Side-chain replacements in a nanobody directed at a bacterial transcriptional regulator

The target, a transcriptional regulator from Alphaproteobacteria or possibly one domain of it, has the sequence: MAAETNDLSDRALSIFSFAAYHHLISGQPISSVVRRDGSGHRADPEGAAEVESRGLATLSDDEITFTEPGVAFVEQVVAAIRQATGR

The starting binder is a nanobody of 126 residues: QVQLVESGGGLVQAGGSLRLSCAASGRTYIIAAVGWFRQAPGKEREIVGAIYSDGGETYYADSVRGRVTISRDYAQNTVYLQMNSLKPEDTAVYYCAARTAWGYEPRPKESLFKYWGQGTQVTVSS

The predicted pose of the binder on its target:
Amino acid sequence: MAAETNDLSDRALSIFSFAAYHHLISGQPISSVVRRDGSGHRADPEGAAEVESRGLATLSDDEITFTEPGVAFVEQVVAAIRQATGR
Amino acid sequence: QVQLVESGGGLVQAGGSLRLSCAASGRTYIIAAVGWFRQAPGKEREIVGAIYSDGGETYYADSVRGRVTISRDYAQNTVYLQMNSLKPEDTAVYYCAARTAWGYEPRPKESLFKYWGQGTQVTVSS
Repeated sequence: MAAETNDLSDRALSIFSFAAYHHLISGQPISSVVRRDGSGHRADPEGAAEVESRGLATLSDDEITFTEPGVAFVEQVVAAIRQATGR
Repeated sequence: QVQLVESGGGLVQAGGSLRLSCAASGRTYIIAAVGWFRQAPGKEREIVGAIYSDGGETYYADSVRGRVTISRDYAQNTVYLQMNSLKPEDTAVYYCAARTAWGYEPRPKESLFKYWGQGTQVTVSS
């Protein structure tokens, strides 16, 4: 399957949205994000589990670390967001 | 790969001030936050404070609140810990550490800091 990213749920996509946010704000590639943010964000447990089951990330108690395919998908999400504005 | 080197430690009298430096090199663009930690003899290592790359927000532990300031020199990839009104209880080895996981924590957890300096001794005499 094309396989790791095919048919991802919205809960799983929320994990990548948080990473994409940090890429856009920092200007840097994102390979890891926290599971809970002091500004009110908490990674959805079902979404995180799905992302891990697809081989897109590994989880610890405190962070989500993207695998190589996971980082590539974060970059695709960032690119899609930019394309929405003609970029 | 990020390398961190602390400097500025030494002997200082109670009531004095000291500025520690944490110079970062390597792939510094992956650093989401820099934290300062300290470990006194016989005690567990504890956070002193942190500065985040997103917007430069800072965190300070209650034990040092009002006496320390963390700042950053972007041109030199250096983070500073300014300590004032030093007490003998501040005697410890001070470490800087870098976190690569993005996001803010209400209280930064040591387990998120993946790259560590070797430490610099601060000794406060009375």

Numbering is sequential along each chain and follows no antibody scheme. The structures and binding effects described here may be plausible, but all are computed and none has been measured.

The site spans a helix bearing target H22, I25 and S26, a strand from S32 to V34, the adjoining loops, and the acidic pair D62 and E63. The nanobody reaches it mainly through CDR3. Binder W102 rests against target H22, S26 and I30 while its backbone hydrogen-bonds to S32 and V34, and binder K109 and K114 form salt bridges with target D62 and E63, respectively. In CDR2, D54 hydrogen-bonds to target H22, and in CDR1, Y29 lies against target P29. Every replacement is made in the binder and judged against the working design, the best obtained up to that point.

The first design combines A101->Y, Y104->K, S111->N and L112->F in CDR3, and I would call it a predicted loss for binding. The original A101 fits against target S32, V33 and E63, while S111 and L112 meet the acidic pair. The variant cannot be placed reliably, so crowding by the new rings is only a conjecture.

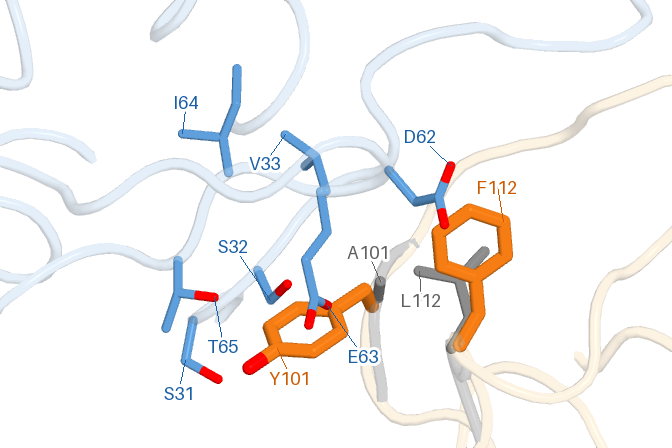
A101->Y and L112->F near target V33, D62 and E63, overlaid on the earlier pose, with old side chains gray, new ones orange and target residues blue. In every panel, a dashed line is a polar contact in that particular model; some don't hold up in repeat predictions, and the text doesn't count them.

Together, Y29->S, A101->Y, K109->N and S111->D render the binder much less sticky in the prediction. No dependable pose emerges. Removing the lysine that pairs with target D62 and putting an aspartate close by plausibly turns attraction into repulsion, although the tyrosine at 101 is also suspect.

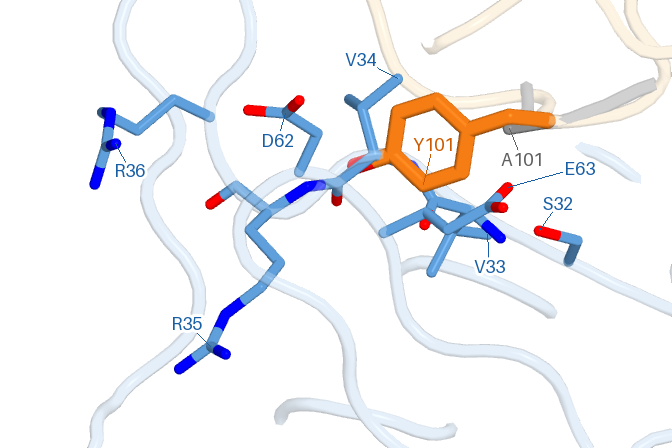
A101->Y near target S32, V33 and E63, superposed on the earlier pose.

With R99->N and G103->Y under evaluation, the result is a far looser predicted binder than the working design. Both original CDR3 residues only graze the target, G103 near F18, H22, V34 and D37. The new arrangement is uncertain, but a glycine so enclosed may leave no room for a ring.

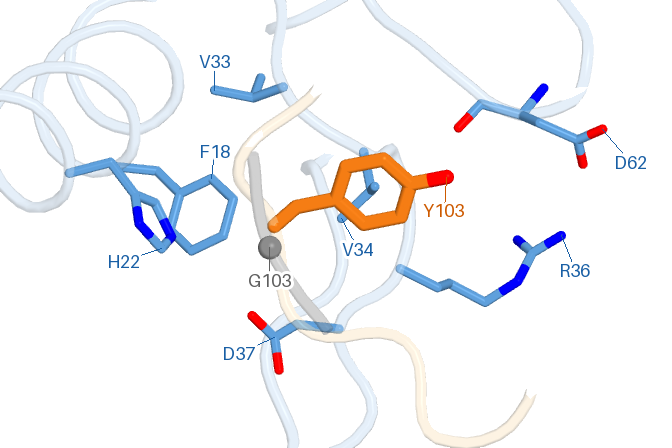
G103->Y among target F18, H22, V34 and D37, shown on the earlier pose.

The set A101->S, W102->F, E105->I and P106->N merits a look, as it greatly improves predicted binding. Serine keeps the contacts of alanine, reaches target V34 and hydrogen-bonds to E63. Phenylalanine preserves the packing and backbone bonds of tryptophan and also meets target Q28. N106 hydrogen-bonds to target D37, whereas proline lay against G38, and I105 makes no lasting contact.

Elsewhere, binder Y104 loses its backbone bond to target G38, while binder S53 and the backbones of Y29 and I31 gain hydrogen bonds to target Q28. The smaller ring may let CDR1 and CDR2 settle closer, and losing E105 may help near an acidic surface, but no replacement can be credited alone. All four are carried forward in the new working design.

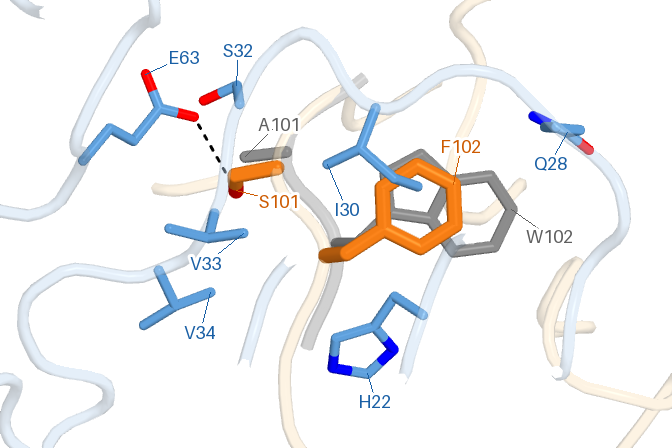
W102->F and A101->S beside target H22, Q28, I30 and E63.

For I30->L in CDR1 with S101->F, the predicted affinity shows a steep decline. Leucine, like isoleucine, only brushes target Q28 and S31. Phenylalanine extends to target D62 but gives up the hydrogen bond to E63, and binder K109 and S111 lose their polar links to D62. Bulk at 101 seems to disturb the neighbouring part of the loop.

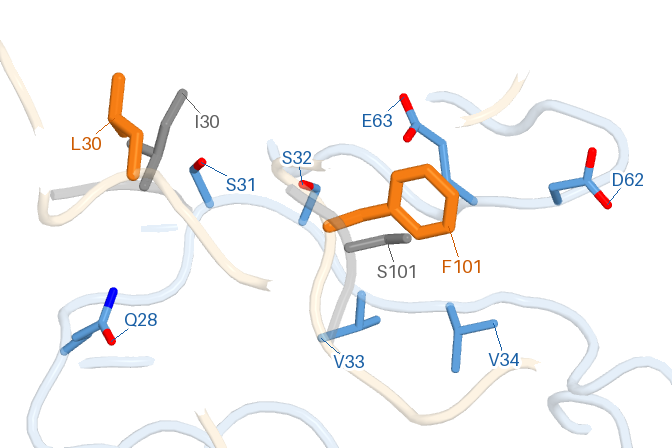
S101->F and I30->L with target Q28, V33, D62 and E63.

I would count D54->R with F102->Y as a setback for predicted binding. Arginine lies against target I25 and S26 without the hydrogen bond that aspartate made to H22. Tyrosine keeps the backbone pairing but leaves target S26 and Q28, and the hydrogen bonds from CDR1 and CDR2 to Q28 disappear. This design cannot separate the two effects.

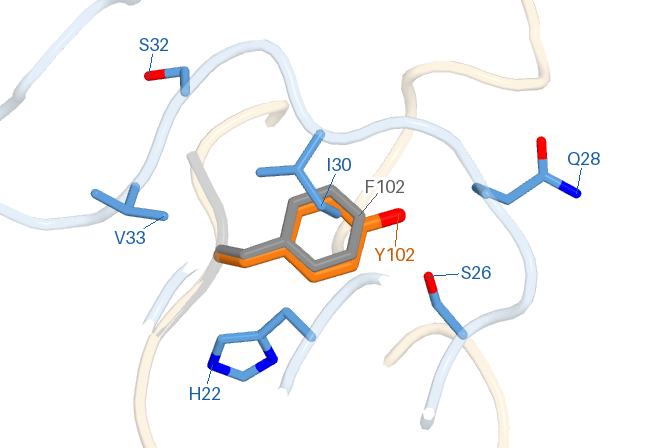
F102->Y beside target H22, S26, Q28 and I30.

In the model, I31->V, Y104->F, N106->R and K109->S make the binder less sticky. V31 retains the backbone bond to target Q28, and the ring at 104 shifts from target F18 and H41 to H22. R106 loses the hydrogen bond to target D37, and S109 cannot replace the salt bridge to D62. These polar losses probably outweigh the renewed packing of binder Y29 on target P29.

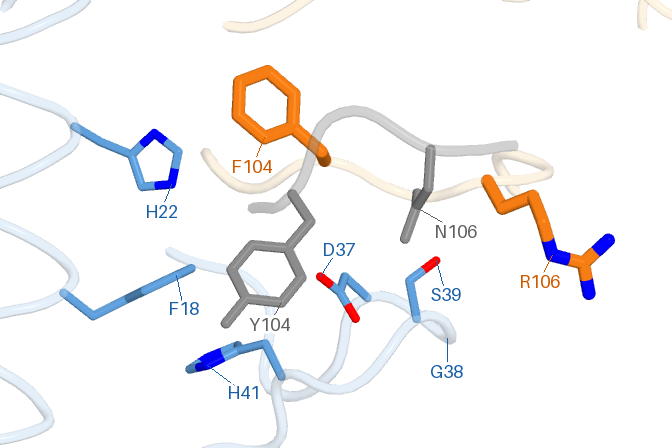
Y104->F and N106->R near target F18, H22, D37 and H41.

The next design tests S53->T, G103->S, L112->K and K114->H, and is predicted to bind far more loosely than the working design. It alters the serine that bonds to target Q28, the enclosed glycine and the leucine that rests on target D62 and E63. Without a trustworthy pose, the cause remains open.

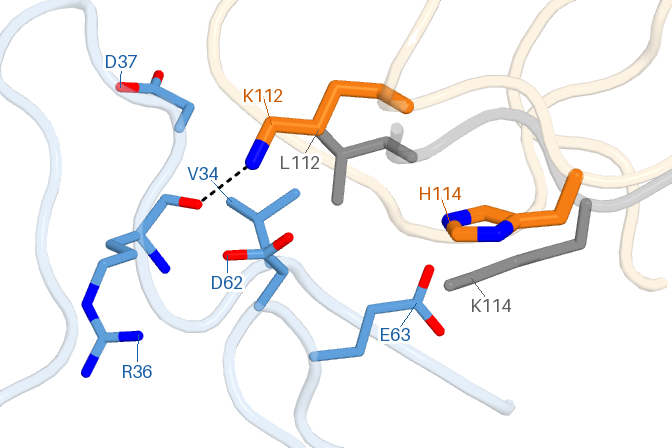
L112->K and K114->H near target D62 and E63.

The pair S101->N and Y104->V deserves attention because it impairs computed binding. Asparagine still hydrogen-bonds to target E63 but loses V33, and binder L112 slips off E63. Valine gives up the packing of tyrosine on target F18 and H41 and gains little in return. Keeping the hydrogen bond at 101 is apparently not sufficient.

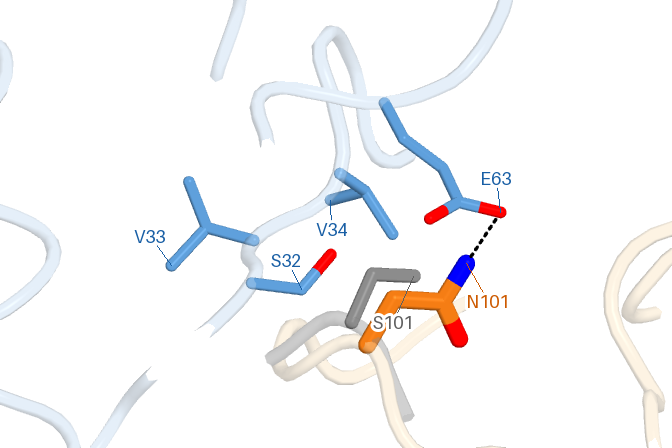
S101->N against target S32, V33, V34 and E63.

With G103->D and R107->T, expected affinity falls below that of the working design. Aspartate packs against target V34 and D37, bringing like charges together, while threonine loses the faint contact of arginine with target S39. Binder K109 and S111 also lose their bonds to target D62, perhaps because repulsion displaces the loop.

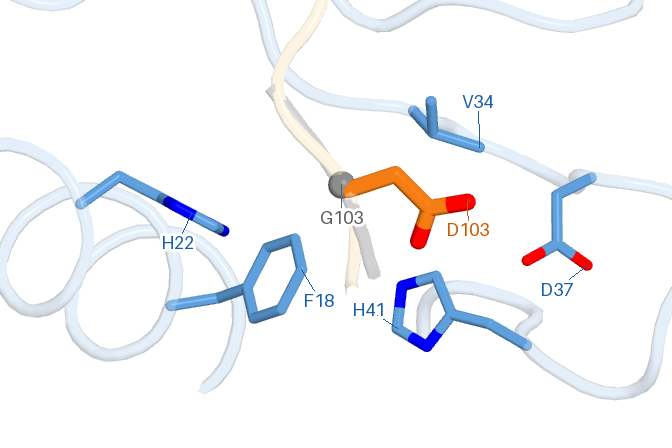
G103->D near target V34 and D37.

I would judge D54->H with F102->Y a heavy loss for predicted binding. Histidine, like arginine before it, touches target I25 and S26 without bonding to H22, and the hydrogen bonds to Q28 vanish again. The contacts do not explain why this costs more than the arginine version.

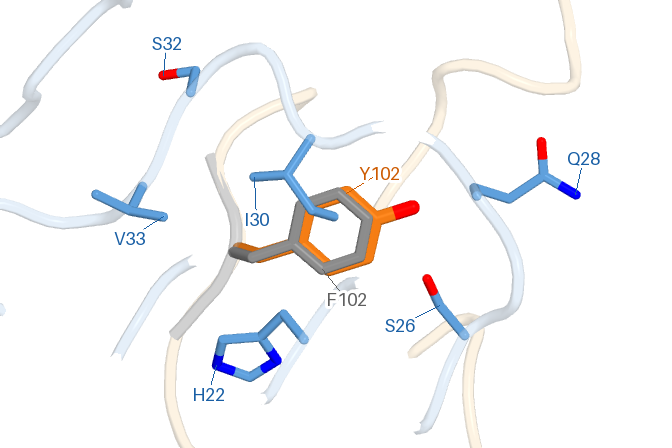
F102->Y with target H22, Q28, I30 and S32.

D54->G and F102->M leave the modelled binder much less sticky, with no credible pose. Glycine removes the side chain that bonded to target H22. Methionine is hydrophobic but flexible, and may be a poor substitute for a flat ring between target H22 and I30.

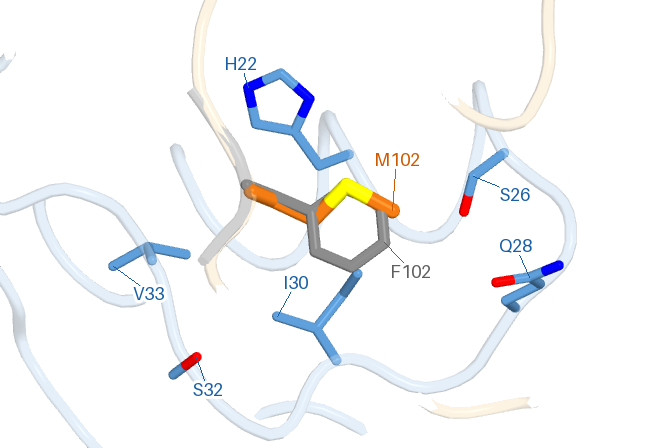
F102->M near target H22, S26 and I30.

When S53->W, G103->S, K109->R and K114->D are evaluated, the predicted binder is far looser than the working design. Its placement is unresolved. Tryptophan puts bulk where serine bonded to target Q28, position 103 again acquires a side chain, and D114 introduces negative charge near target E63; any of these could contribute.

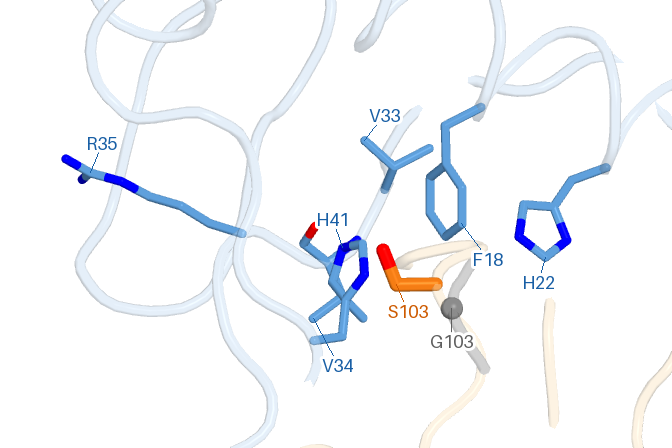
G103->S near target F18, H22 and V34, laid over the earlier pose.

Another combination to examine is S53->W, D54->H, K109->R and L112->G, which severely weakens predicted binding. Again no pose is convincing. Large rings replace the small CDR2 residues facing target H22 and Q28, and glycine strips away the packing on target D62 and E63, so the conservative change at 109 cannot be judged.

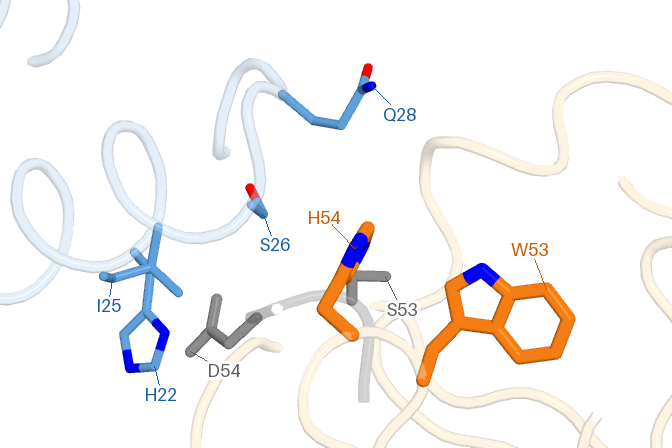
D54->H and S53->W near target H22, I25, S26 and Q28.

For R99->K with F102->Y, predicted affinity is essentially unchanged, and the working design stays. Lysine grazes target V34 as arginine did. Tyrosine retains target H22, S26, I30 and the backbone pairing, although the bonds to Q28 are lost once more. Those bonds therefore seem dispensable, and the earlier declines with Y102 more likely reflect arginine or histidine at 54.

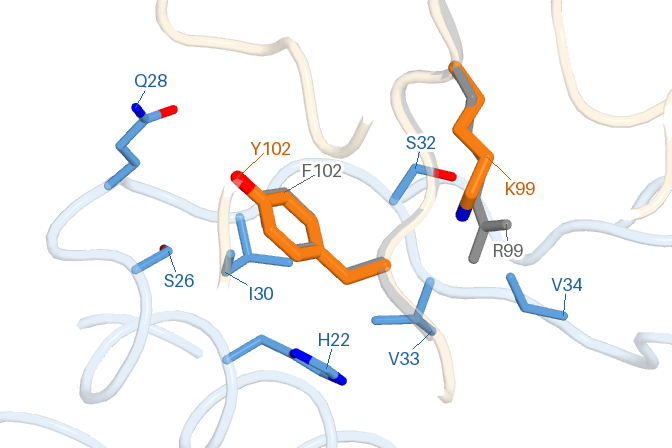
F102->Y and R99->K with target H22, Q28, I30 and V34.

I would call F102->L with G103->Y a large predicted loss. The ring that lay against the target helix is removed, and another is introduced where glycine sat near target V34. No reliable pose results, as in the previous design containing Y103, so leucine cannot be blamed alone.

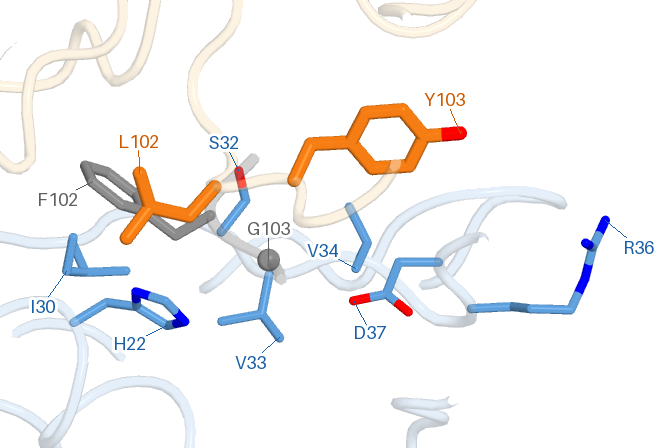
F102->L and G103->Y near target H22, I30, V34 and D37.

D54->G and Y104->S render the binder stickier in the prediction. Glycine scarcely touches target I25 and S26, but binder Y52 now packs against H22 and takes over the hydrogen bond to it. S104 trades target F18 and H41 for packing on D37 and a hydrogen bond to S39. Binder N106 and K109 let go of target D37, and S101 of V34.

The smaller side chains appear to permit a better arrangement of polar partners, although their contributions are not separable. The result also points to methionine as the likelier liability when G54 was paired with M102. Both replacements enter the working design.

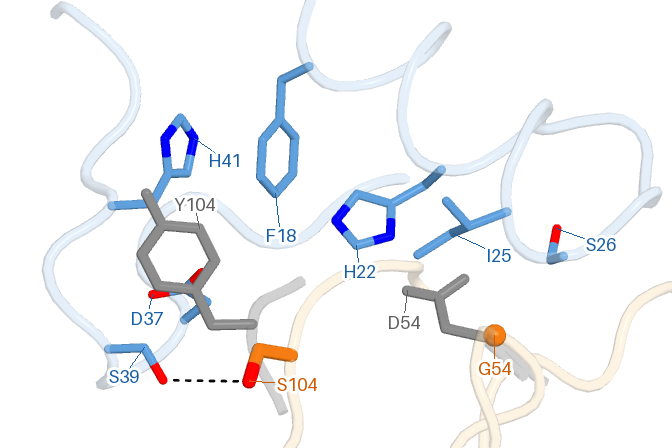
Y104->S and D54->G with target H22, I25, D37 and S39.

Evaluating Y52->L, R99->M, S101->R and F102->T gives a much looser predicted binder than this working design. The variant has no secure pose. Leucine cannot hydrogen-bond to target H22, arginine is probably too long for the space beside target V33 and E63, and threonine offers little of the surface that phenylalanine did.

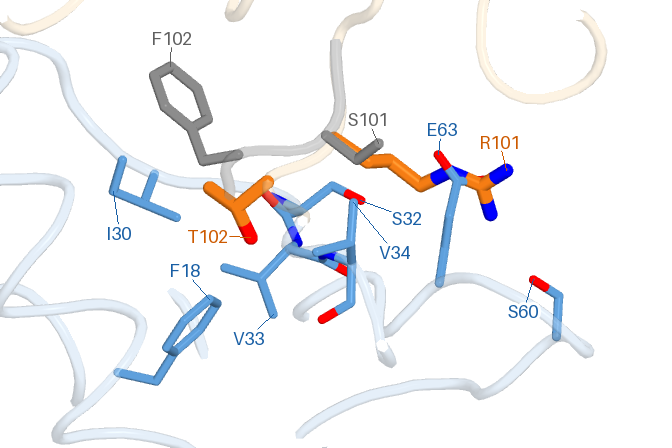
F102->T and S101->R near target I30, V33 and E63, placed on the earlier pose.

The set Y29->W, F102->D, S104->T and S111->N is worth examining, for it sharply reduces predicted binding. The model finds no dependable placement. A charge in place of the ring against target H22 and I30 is the likeliest cause, though threonine might also disturb the hydrogen bond from 104 to target S39.

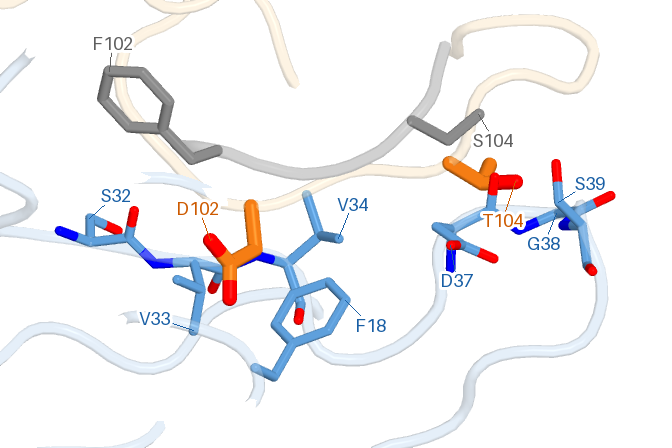
F102->D and S104->T near target S32, V34, D37 and S39, overlaid on the earlier pose.

The best design overall carries D54->G, A101->S, W102->F, Y104->S, E105->I and P106->N. It is predicted to bind far better than the starting nanobody, with moderate confidence in the modelled interface. Its sequence is: QVQLVESGGGLVQAGGSLRLSCAASGRTYIIAAVGWFRQAPGKEREIVGAIYSGGGETYYADSVRGRVTISRDYAQNTVYLQMNSLKPEDTAVYYCAARTSFGSINRPKESLFKYWGQGTQVTVSS

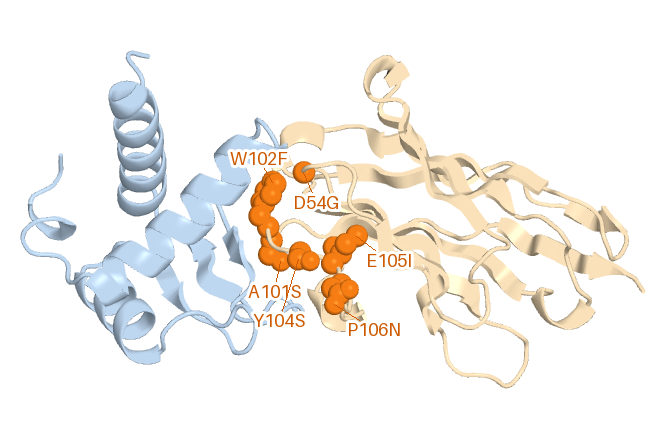
The final complex, with the target pale blue, the binder pale orange and side chains that differ from the start as orange spheres.

For this target, the predictions favor an interface centred on binder positions 101 to 103. Position 101 suits a small residue, such as a serine bonding to target E63. Position 102 suits phenylalanine, or apparently tyrosine, lying against target H22, S26 and I30 with its backbone paired to S32 and V34. Position 103 is best left as glycine.

Around this core, the predictions favor Y52 against target H22 with glycine at 54, S53 near target Q28, and small polar residues at 104 and 106 bonding to target S39 and the backbone of G38. Binder K109, L112 and K114 complement target D62 and E63. The features to avoid, inferred mostly from combined replacements, are bulk at 53, 54 or 101, a nonaromatic residue at 102, any side chain at 103, and added negative charge facing target D37, D62 or E63.